# Designing a minibinder against CsoR

The target is the copper-sensing transcriptional repressor CsoR from Bacillota.

Target sequence: MSEKHTHNHNHKNTKAVVNRLSRAIGHLEAVKKMVEEGRDCSEVLIQVSAVKSAINNIGKIILKDHIENCVVDAIETGDEEVVKQLNQAIDKFIK

Starting binder sequence: GLRRQSRHARRVYARQLRALAAWLETGDEGIVRRAKADAIRYFREAGDRRALRRVERAARELPPMNYFQTAFELLGPRYFRLRRLAQ

Predicted starting complex, target first:
């Protein structure tokens, strides 16, 4: 997660995550149109699977950045609250 | 003593987190294998047979994310319990 920065976090990873989200949103909108048009179920499922994979990869990037930027140092200093919050985030992401 | 055990548990926990972050970025299964060995060594040296059996099973049977979840669950009580005693 970001630290005290300017109003918009201009980290490379933040822009990369937003760009990947934008592509996934557009892809999912296209899949929605395929369903509305009655396209073949197997074609739709292939596209849904691709969007699912893209979203999962986005989640991995966000979690990795959270661990690297905010959490490891807090754990080494013994910040119990941050560790509990991290465990909760991991639990929700895995499922 | 207890403070040394707490520092050791804290360091192992941090290494597991760094391994998770590195694996999330690279997909390198070698990172996961080394993290598993590190956790197993810790619980073996700590003499915690129940935790050792759990972490060994998780290391063999679970996908990497679920392995890490198990490792954090087992390390947390040693990390937090020992720290409270140092106060």
């Amino acid at each position: 997660m970001s630290e005290k920065h300017t109003h918009n976090h201009n980290h490379k990873n933040t822009k990369a995550v937003v760009n990947r989200l934008s592509r996934a949103i557009g892809h999912l909108e296209a899949v929605k149109k395929m369903v509305e048009e009655g396209r073949d179920c197997s074609e739709v499922l292939i596209q849904v699977s691709a969007v699912k994979s893209a979203i999962n990869n986005i989640g991995k990037i966000i979690l990795k950045d959270h661990i690297e930027n905010c959490v490891v140092d807090a754990i080494e200093t013994g910040d119990e609250e941050v560790v509990k919050q991290l465990n909760q985030a991991i639990d929700k992401f895995i499922k | 003593g207890l403070r040394r055990q707490s520092r050791h548990a804290r360091r192992v926990y941090a290494r597991q987190l760094r391994a998770l972050a590195a694996w999330l970025e690279t997909g390198d299964e070698g990172i996961v294998r080394r993290a598993k060995a590190d956790a197993i060594r810790y619980f073996r040296e700590a003499g915690d047979r129940r935790a050792l059996r759990r972490v060994e099973r998780a290391a063999r049977e679970l996908p990497p994310m679920n392995y890490f979840q198990t490792a954090f669950e087992l390390l947390g009580p040693r990390y937090f319990r020992l720290r409270r005693l140092a106060q």

All structures and binding effects described here are predicted by computation, and none has been measured in a lab.

## Helix 1 and the target's loop region

The first design swaps binder leucine 17 to arginine, and it is predicted to bind more weakly than the start. Leu17, on helix 1, rests against target Ile75 and Leu86, whereas the arginine version finds no reliable binding position. The likely problem is a charge pushed into a greasy patch.

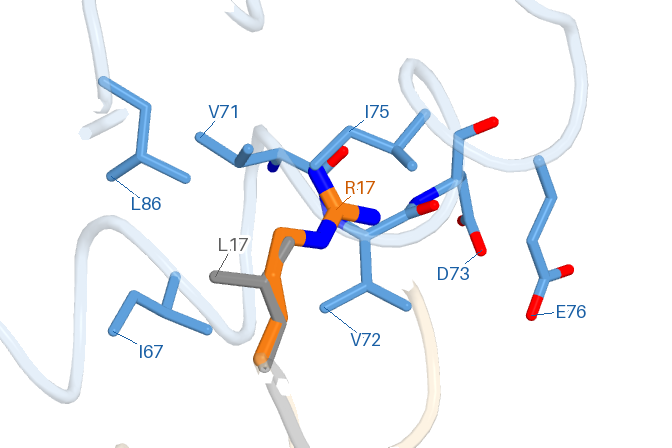
Leucine 17 to arginine, overlaid on the earlier pose, with the old side chain gray, the new one orange and target residues such as Ile75 and Leu86 blue. Dashes in these pictures mark polar contacts in a single prediction; the text follows the consensus of the predictions, so the two can differ.

Swapping binder arginine 10 to proline leaves predicted affinity about the same. Arg10 lies against target Glu76, while proline keeps no lasting contact, and a few interactions rearrange elsewhere. This part of helix 1 seems to contribute little, and the start remains the best design so far.

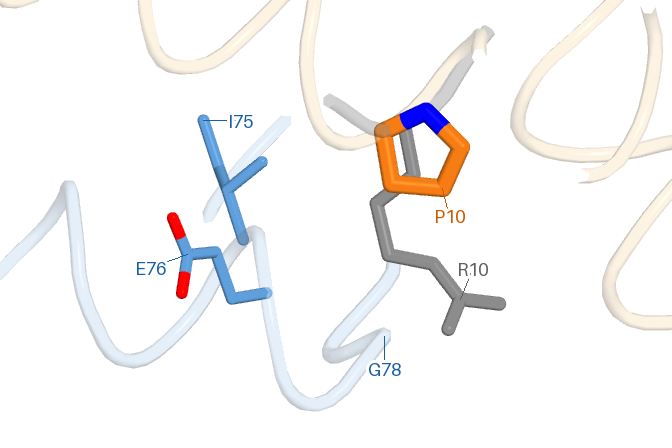
Arginine 10 to proline, beside target Ile75, Glu76 and Gly78.

On binder helix 4, tyrosine 79 to asparagine is expected to make little difference to binding. Tyr79 hydrogen-bonds to the backbone of target Ile75 and Gly78, and asparagine holds on to neither. The binder shifts, losing some contacts while its Leu17 picks up target Ile67 and Val71, which may compensate. The swap is not kept.

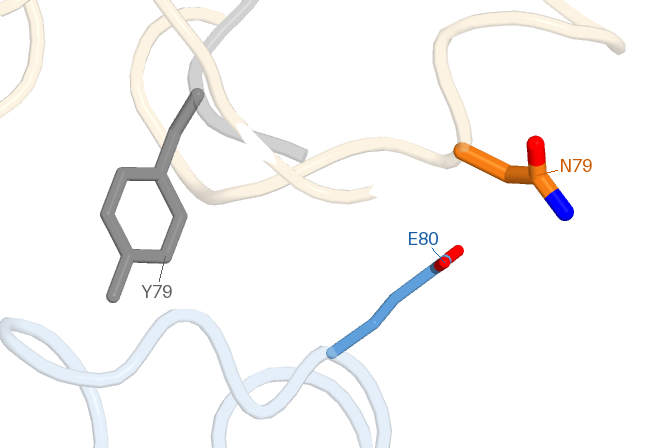
Tyrosine 79 to asparagine near target Glu80, with the old binder overlaid on the new pose.

With arginine 10 to asparagine, the binder is predicted to bind about as tightly as the start. The shorter side chain only grazes target Ile75 and Glu76, which again suggests that the arginine's contact with Glu76 is dispensable. With nothing gained, Arg10 stays.

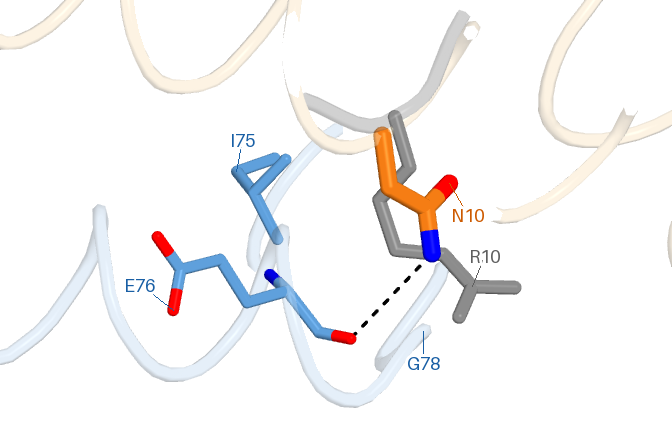
Arginine 10 to asparagine, with target Ile75, Glu76 and Gly78.

## The charged borders of the interface

The next design combines glutamate 25 to methionine, methionine 65 to threonine and glutamine 69 to histidine, which together are expected to reduce affinity. In the start, binder Glu25 lies along target Lys64, binder Met65 covers target Phe93 and Ile94, and binder Gln69 hydrogen-bonds to target Asp91. Removing the negative charge near target Glu68 could help, but perhaps the loss of methionine's reach at 65 outweighs it. Without a dependable model of the complex, that remains a guess.

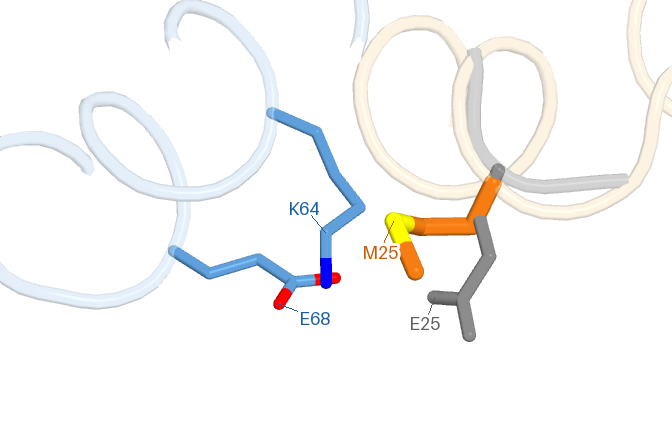
Glutamate 25 to methionine, overlaid on the earlier pose beside target Lys64 and Glu68.

Changing binder alanine 14 to glutamate, arginine 18 to leucine and arginine 84 to phenylalanine gives a design predicted to bind more weakly. Its placement on the target is uncertain. The swaps remove salt bridges from binder Arg18 to target Glu76 and from binder Arg84 to target Glu80, and put an acid where alanine touches Glu76. Poorer charge matching is plausible, though no single swap can be blamed.

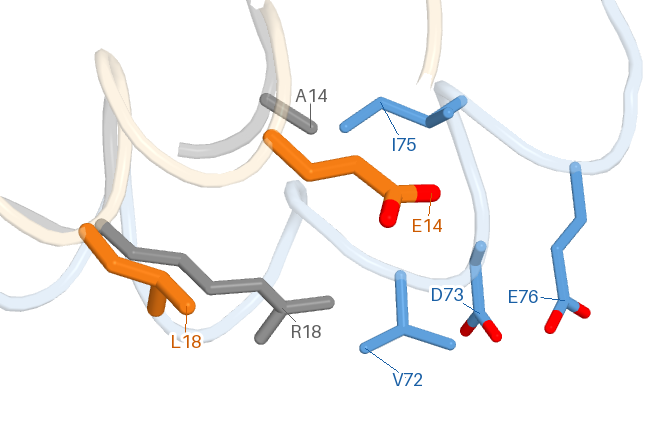
Arginine 18 to leucine and alanine 14 to glutamate, near target Val72, Ile75 and Glu76.

Binder alanine 14 to asparagine is expected to enhance affinity greatly, and this becomes the best design so far. Alanine sits against target Glu76, while asparagine just brushes target Val72, Ile75 and Glu76. Binder Leu17 trades target Leu86 for Ile67 and Val71. Meanwhile binder Tyr13 loses its hydrogen bond to target Asn87, and binder Arg18 loses its salt bridge. Better seating of Leu17 may contribute, but it gains the same partners in the Asn79 design without benefit, so the contacts do not explain a gain this large.

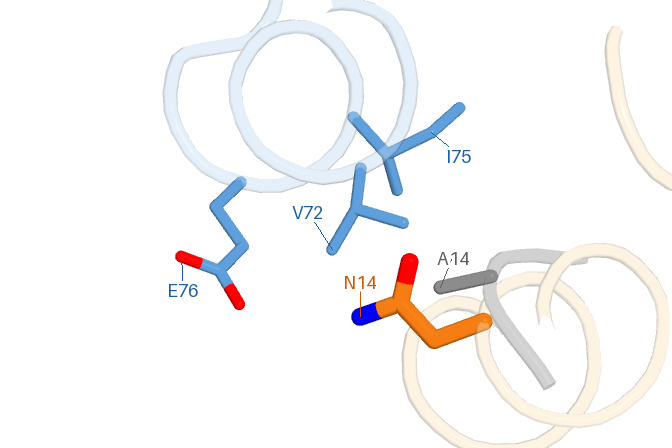
Alanine 14 to asparagine, facing target Val72, Ile75 and Glu76.

## The surface around target Ile67 and Ile90

Together, binder leucine 20 to isoleucine, leucine 24 to isoleucine and asparagine 66 to tyrosine are expected to reduce affinity sharply relative to the Asn14 design. There, binder Leu20 meets target Ile67, binder Leu24 nestles among target Lys60, Leu63 and Lys64, and binder Asn66 hardly reaches target Ile94. The variant has no convincing bound arrangement. Isoleucine's branching near the backbone or tyrosine's bulk could be responsible.

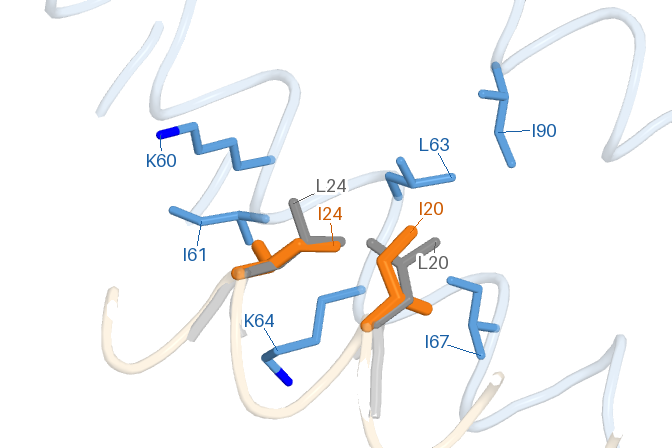
Leucine 20 and leucine 24 to isoleucine, overlaid on the earlier pose near target Leu63, Lys64 and Ile67.

Glutamine 69 to methionine, made alone on the Asn14 binder, is predicted to bind much more weakly. Gln69 touches target Ile90 and hydrogen-bonds to target Asp91. Methionine's side chain cannot donate that bond, but no trustworthy pose emerges to show whether this is the cause.

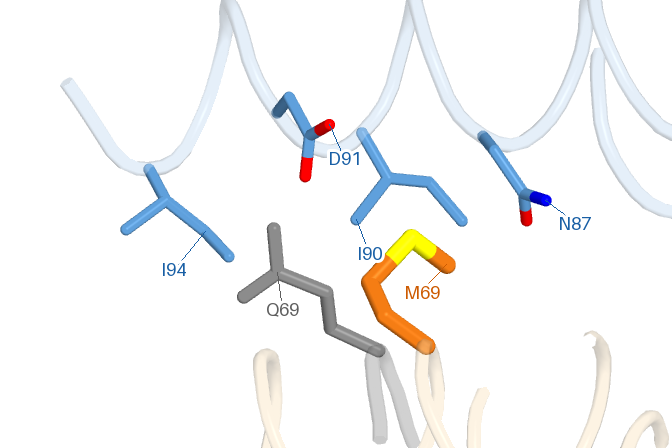
Glutamine 69 to methionine, among target Asn87, Ile90, Asp91 and Ile94.

## The helix carrying target Val72 and Glu76

With asparagine 14 to lysine, the binder is predicted to bind more tightly. Where asparagine only skims the surface, lysine lies across target Val72, Ile75 and Glu76 and forms a salt bridge with Glu76. Its hydrocarbon stem and positive tip seem well matched to a nonpolar patch bordered by an acid. The Lys14 version is now the best design so far.

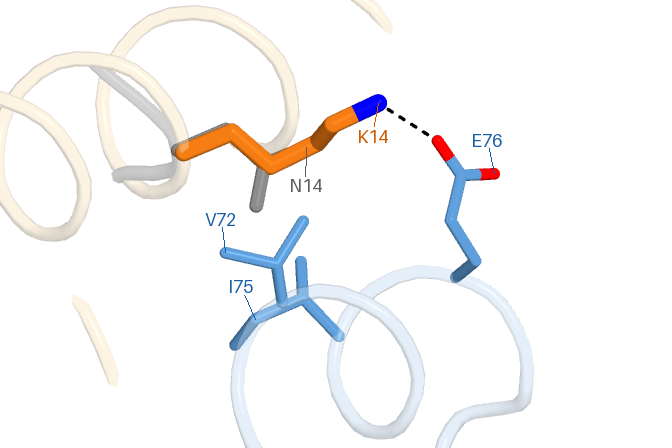
Asparagine 14 to lysine, with target Val72, Ile75 and Glu76.

Swapping binder arginine 18 to tyrosine is expected to reduce affinity substantially. Arg18 leans on target Val72, and the tyrosine version cannot be placed with confidence. That contact alone does not account for so large a drop.

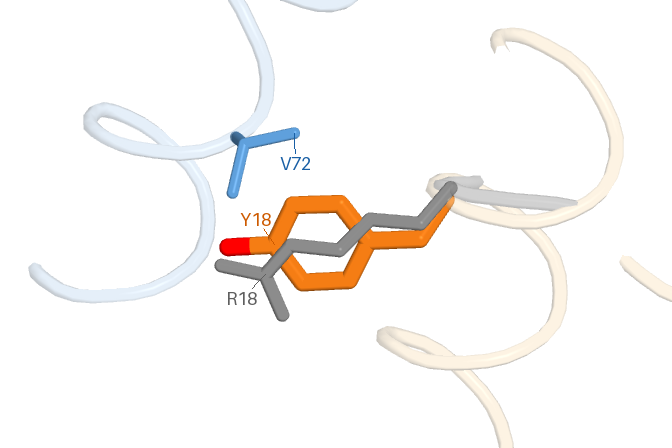
Arginine 18 to tyrosine, next to target Val72.

A binder carrying leucine 24 to isoleucine, phenylalanine 72 to glutamate and arginine 83 to lysine is predicted to bind far more weakly. Binder Ile24 keeps leucine's partners, but binder Glu72 touches target Asn87 instead of covering Ile90. Binder Lys83 lacks arginine's hydrogen bonds to the backbone of target Glu76 and Thr77, and binder Leu17 slips off target Ile67 and Val71. A new salt bridge from binder Glu25 to target Lys64 does not make up for this. Replacing a hydrophobic ring with a charge is a reasonable suspect, though it is not tested alone.

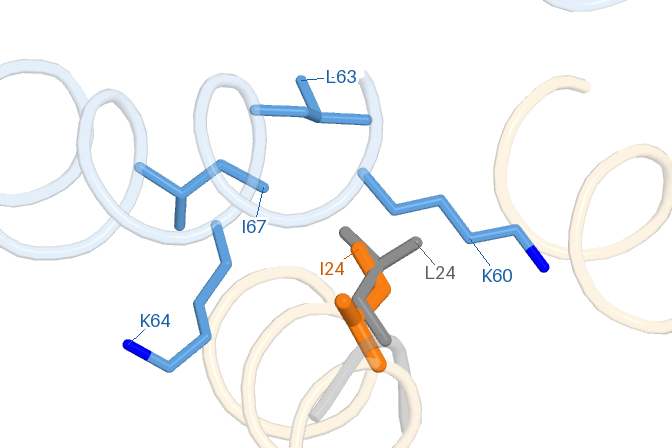
Leucine 24 to isoleucine, among target Lys60, Leu63, Lys64 and Ile67.

The combination of binder arginine 18 to leucine, leucine 20 to valine and arginine 83 to methionine is expected to reduce affinity. Leu18 still meets target Val72, but the shorter Val20 scarcely reaches target Ile67. Met83 stays against target Gly78 without arginine's hydrogen bonds, and binder Lys14 loses its packing against target Ile75 and Glu76. Several small losses may be adding up.

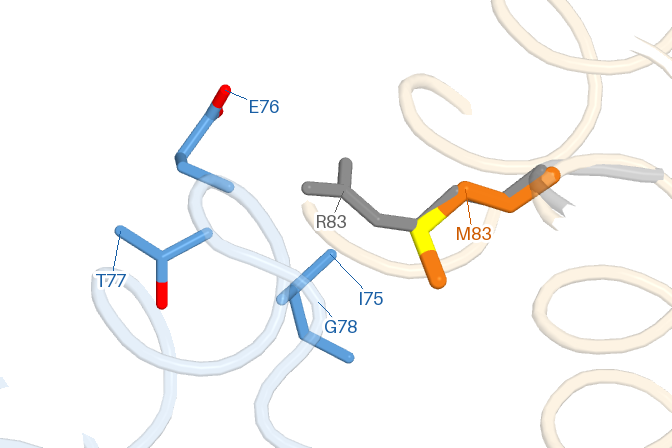
Arginine 83 to methionine, beside target Glu76, Thr77 and Gly78.

## The patches around target Asp91 and Ile75

Glutamine 69 to methionine, this time on the Lys14 binder, leaves predicted affinity essentially unchanged and is not kept. The hydrogen bond to target Asp91 gives way to packing against target Ile90 and Asp91, apparently an even trade. The same swap is very costly alongside binder Asn14, so its effect depends on the rest of the design, and the hydrogen bond is not always needed.

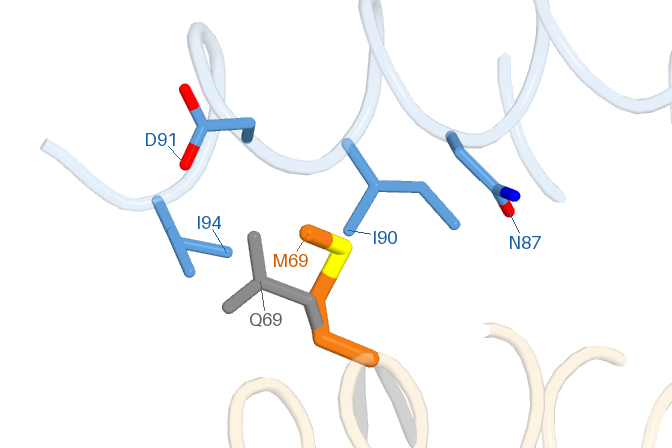
Glutamine 69 to methionine, near target Ile90 and Asp91.

The next design joins tyrosine 13 to leucine, arginine 18 to tyrosine and glutamine 69 to methionine, and it is predicted to bind more tightly. Binder Leu13 keeps target Ile75 but lets go of Val83, and binder Tyr18 rests on target Val72. Binder Met69 spreads over target Asn87, Ile90 and Asp91, with a backbone hydrogen bond to Asn87. Binder Phe72 also gains target Leu86 and Asn87, and binder Glu25 forms a salt bridge with target Lys64.

All three swaps enter the best design so far. Neither Tyr18 nor Met69 helps alone, so perhaps the smaller residue at 13 lets the helices settle in a way that accommodates them. No design isolates that contribution on the preceding binder.

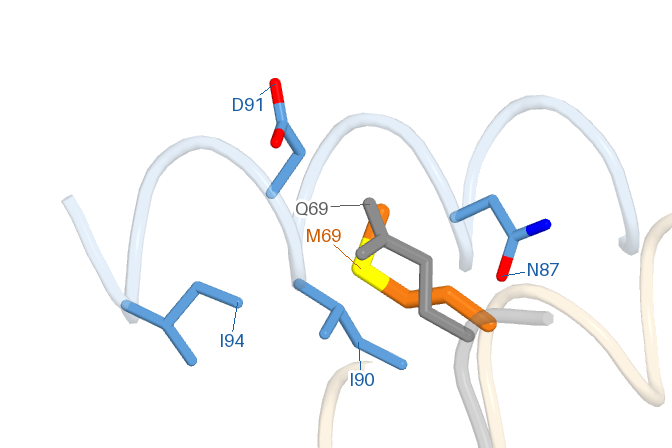
Glutamine 69 to methionine, with target Asn87, Ile90, Asp91 and Ile94.

Binder leucine 13 to serine is expected to reduce affinity severely. Leucine covers target Ile75, and with serine there is no well-defined complex. A small polar side chain probably leaves that hydrophobic surface poorly covered.

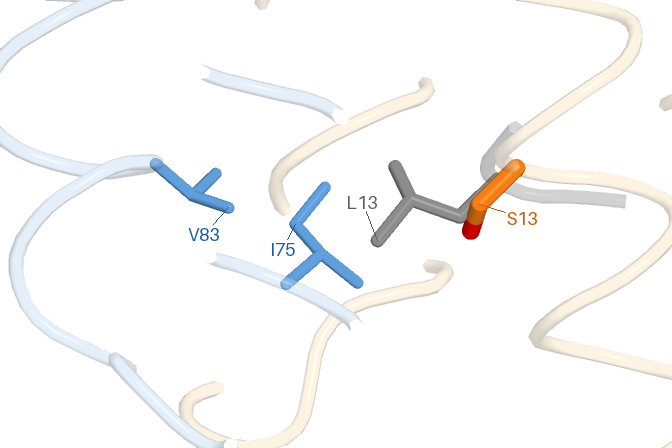
Leucine 13 to serine, overlaid on the earlier pose by target Ile75 and Val83.

With leucine 13 to phenylalanine, the binder is predicted to bind more weakly. The ring touches target Ile75 and also reaches Val83, as the original tyrosine does, but the salt bridge from binder Glu25 to target Lys64 disappears. Extra bulk here may disturb the fit farther along helix 1, and Leu13 stays.

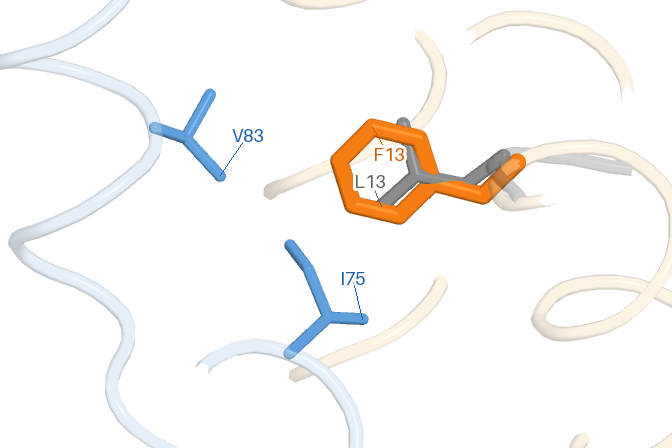
Leucine 13 to phenylalanine, beside target Ile75 and Val83.

Swapping binder leucine 17 to glycine, glutamate 73 to tyrosine and phenylalanine 80 to lysine is expected to reduce affinity by a wide margin. Beforehand, Leu17 sits among target Ile67, Val71, Val72 and Ile75, Phe80 covers target Ile75 and the stretch from Gly78 to Glu80, and Glu73 only grazes target Asn87. The variant has no credible pose. Losing two large hydrophobic side chains is the likely cause, and glycine may also loosen the helix, but the effects cannot be separated.

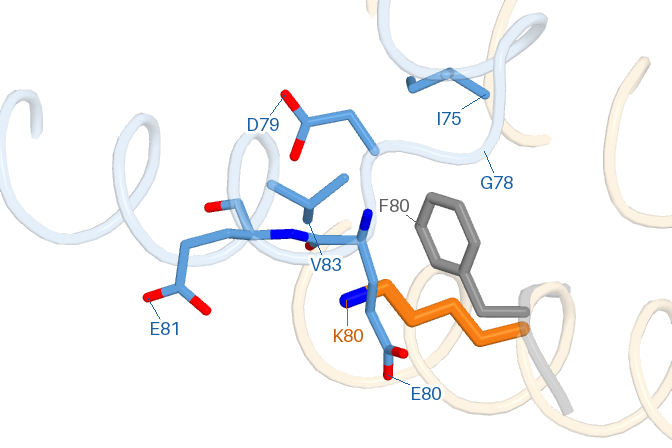
Phenylalanine 80 to lysine, overlaid on the earlier pose near target Ile75, Gly78, Asp79 and Glu80.

## The whole interface

The best design overall carries tyrosine 13 to leucine, alanine 14 to lysine, arginine 18 to tyrosine and glutamine 69 to methionine. It is predicted to bind far more tightly than the start, with a confidently modelled interface.

Final binder sequence: GLRRQSRHARRVLKRQLYALAAWLETGDEGIVRRAKADAIRYFREAGDRRALRRVERAARELPPMNYFMTAFELLGPRYFRLRRLAQ

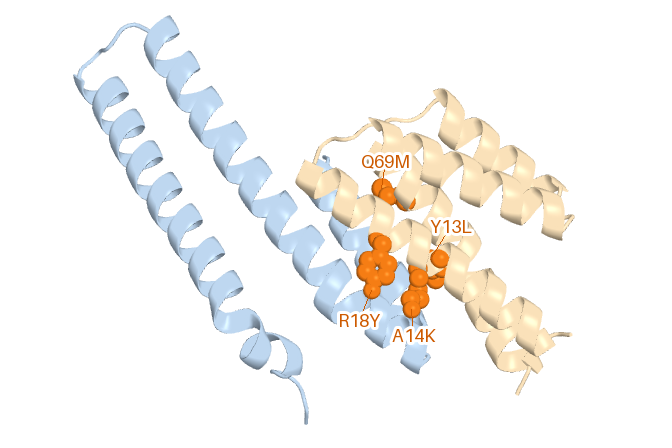
The final complex, with the target pale blue, the binder pale orange and side chains that differ from the start as orange spheres.

The predictions favor a hydrophobic face built from two binder helices. On helix 1, Leu17 sits in the target patch running from Ile67 to Ile75, supported by binder Leu20 and Leu24. Binder position 13 does better with a medium-sized aliphatic side chain than with serine or phenylalanine. On helix 4, Met65, Phe72 and Phe80 cover the target around Ile94, Ile90 and Ile75, respectively, although the evidence for these three, and for Leu20 and Leu24, comes from combined swaps.

At the edges, the models favor lysine at binder position 14, paired with target Glu76, and retain binder Arg83 as a hydrogen-bond donor to the target backbone. Binder positions 10 and 79 appear tolerant, while Tyr18 and Met69 are favored only as part of the combination with Leu13. The predictions argue against putting charges into the hydrophobic face, shrinking its leucines, or assuming that a swap behaves the same way in every background.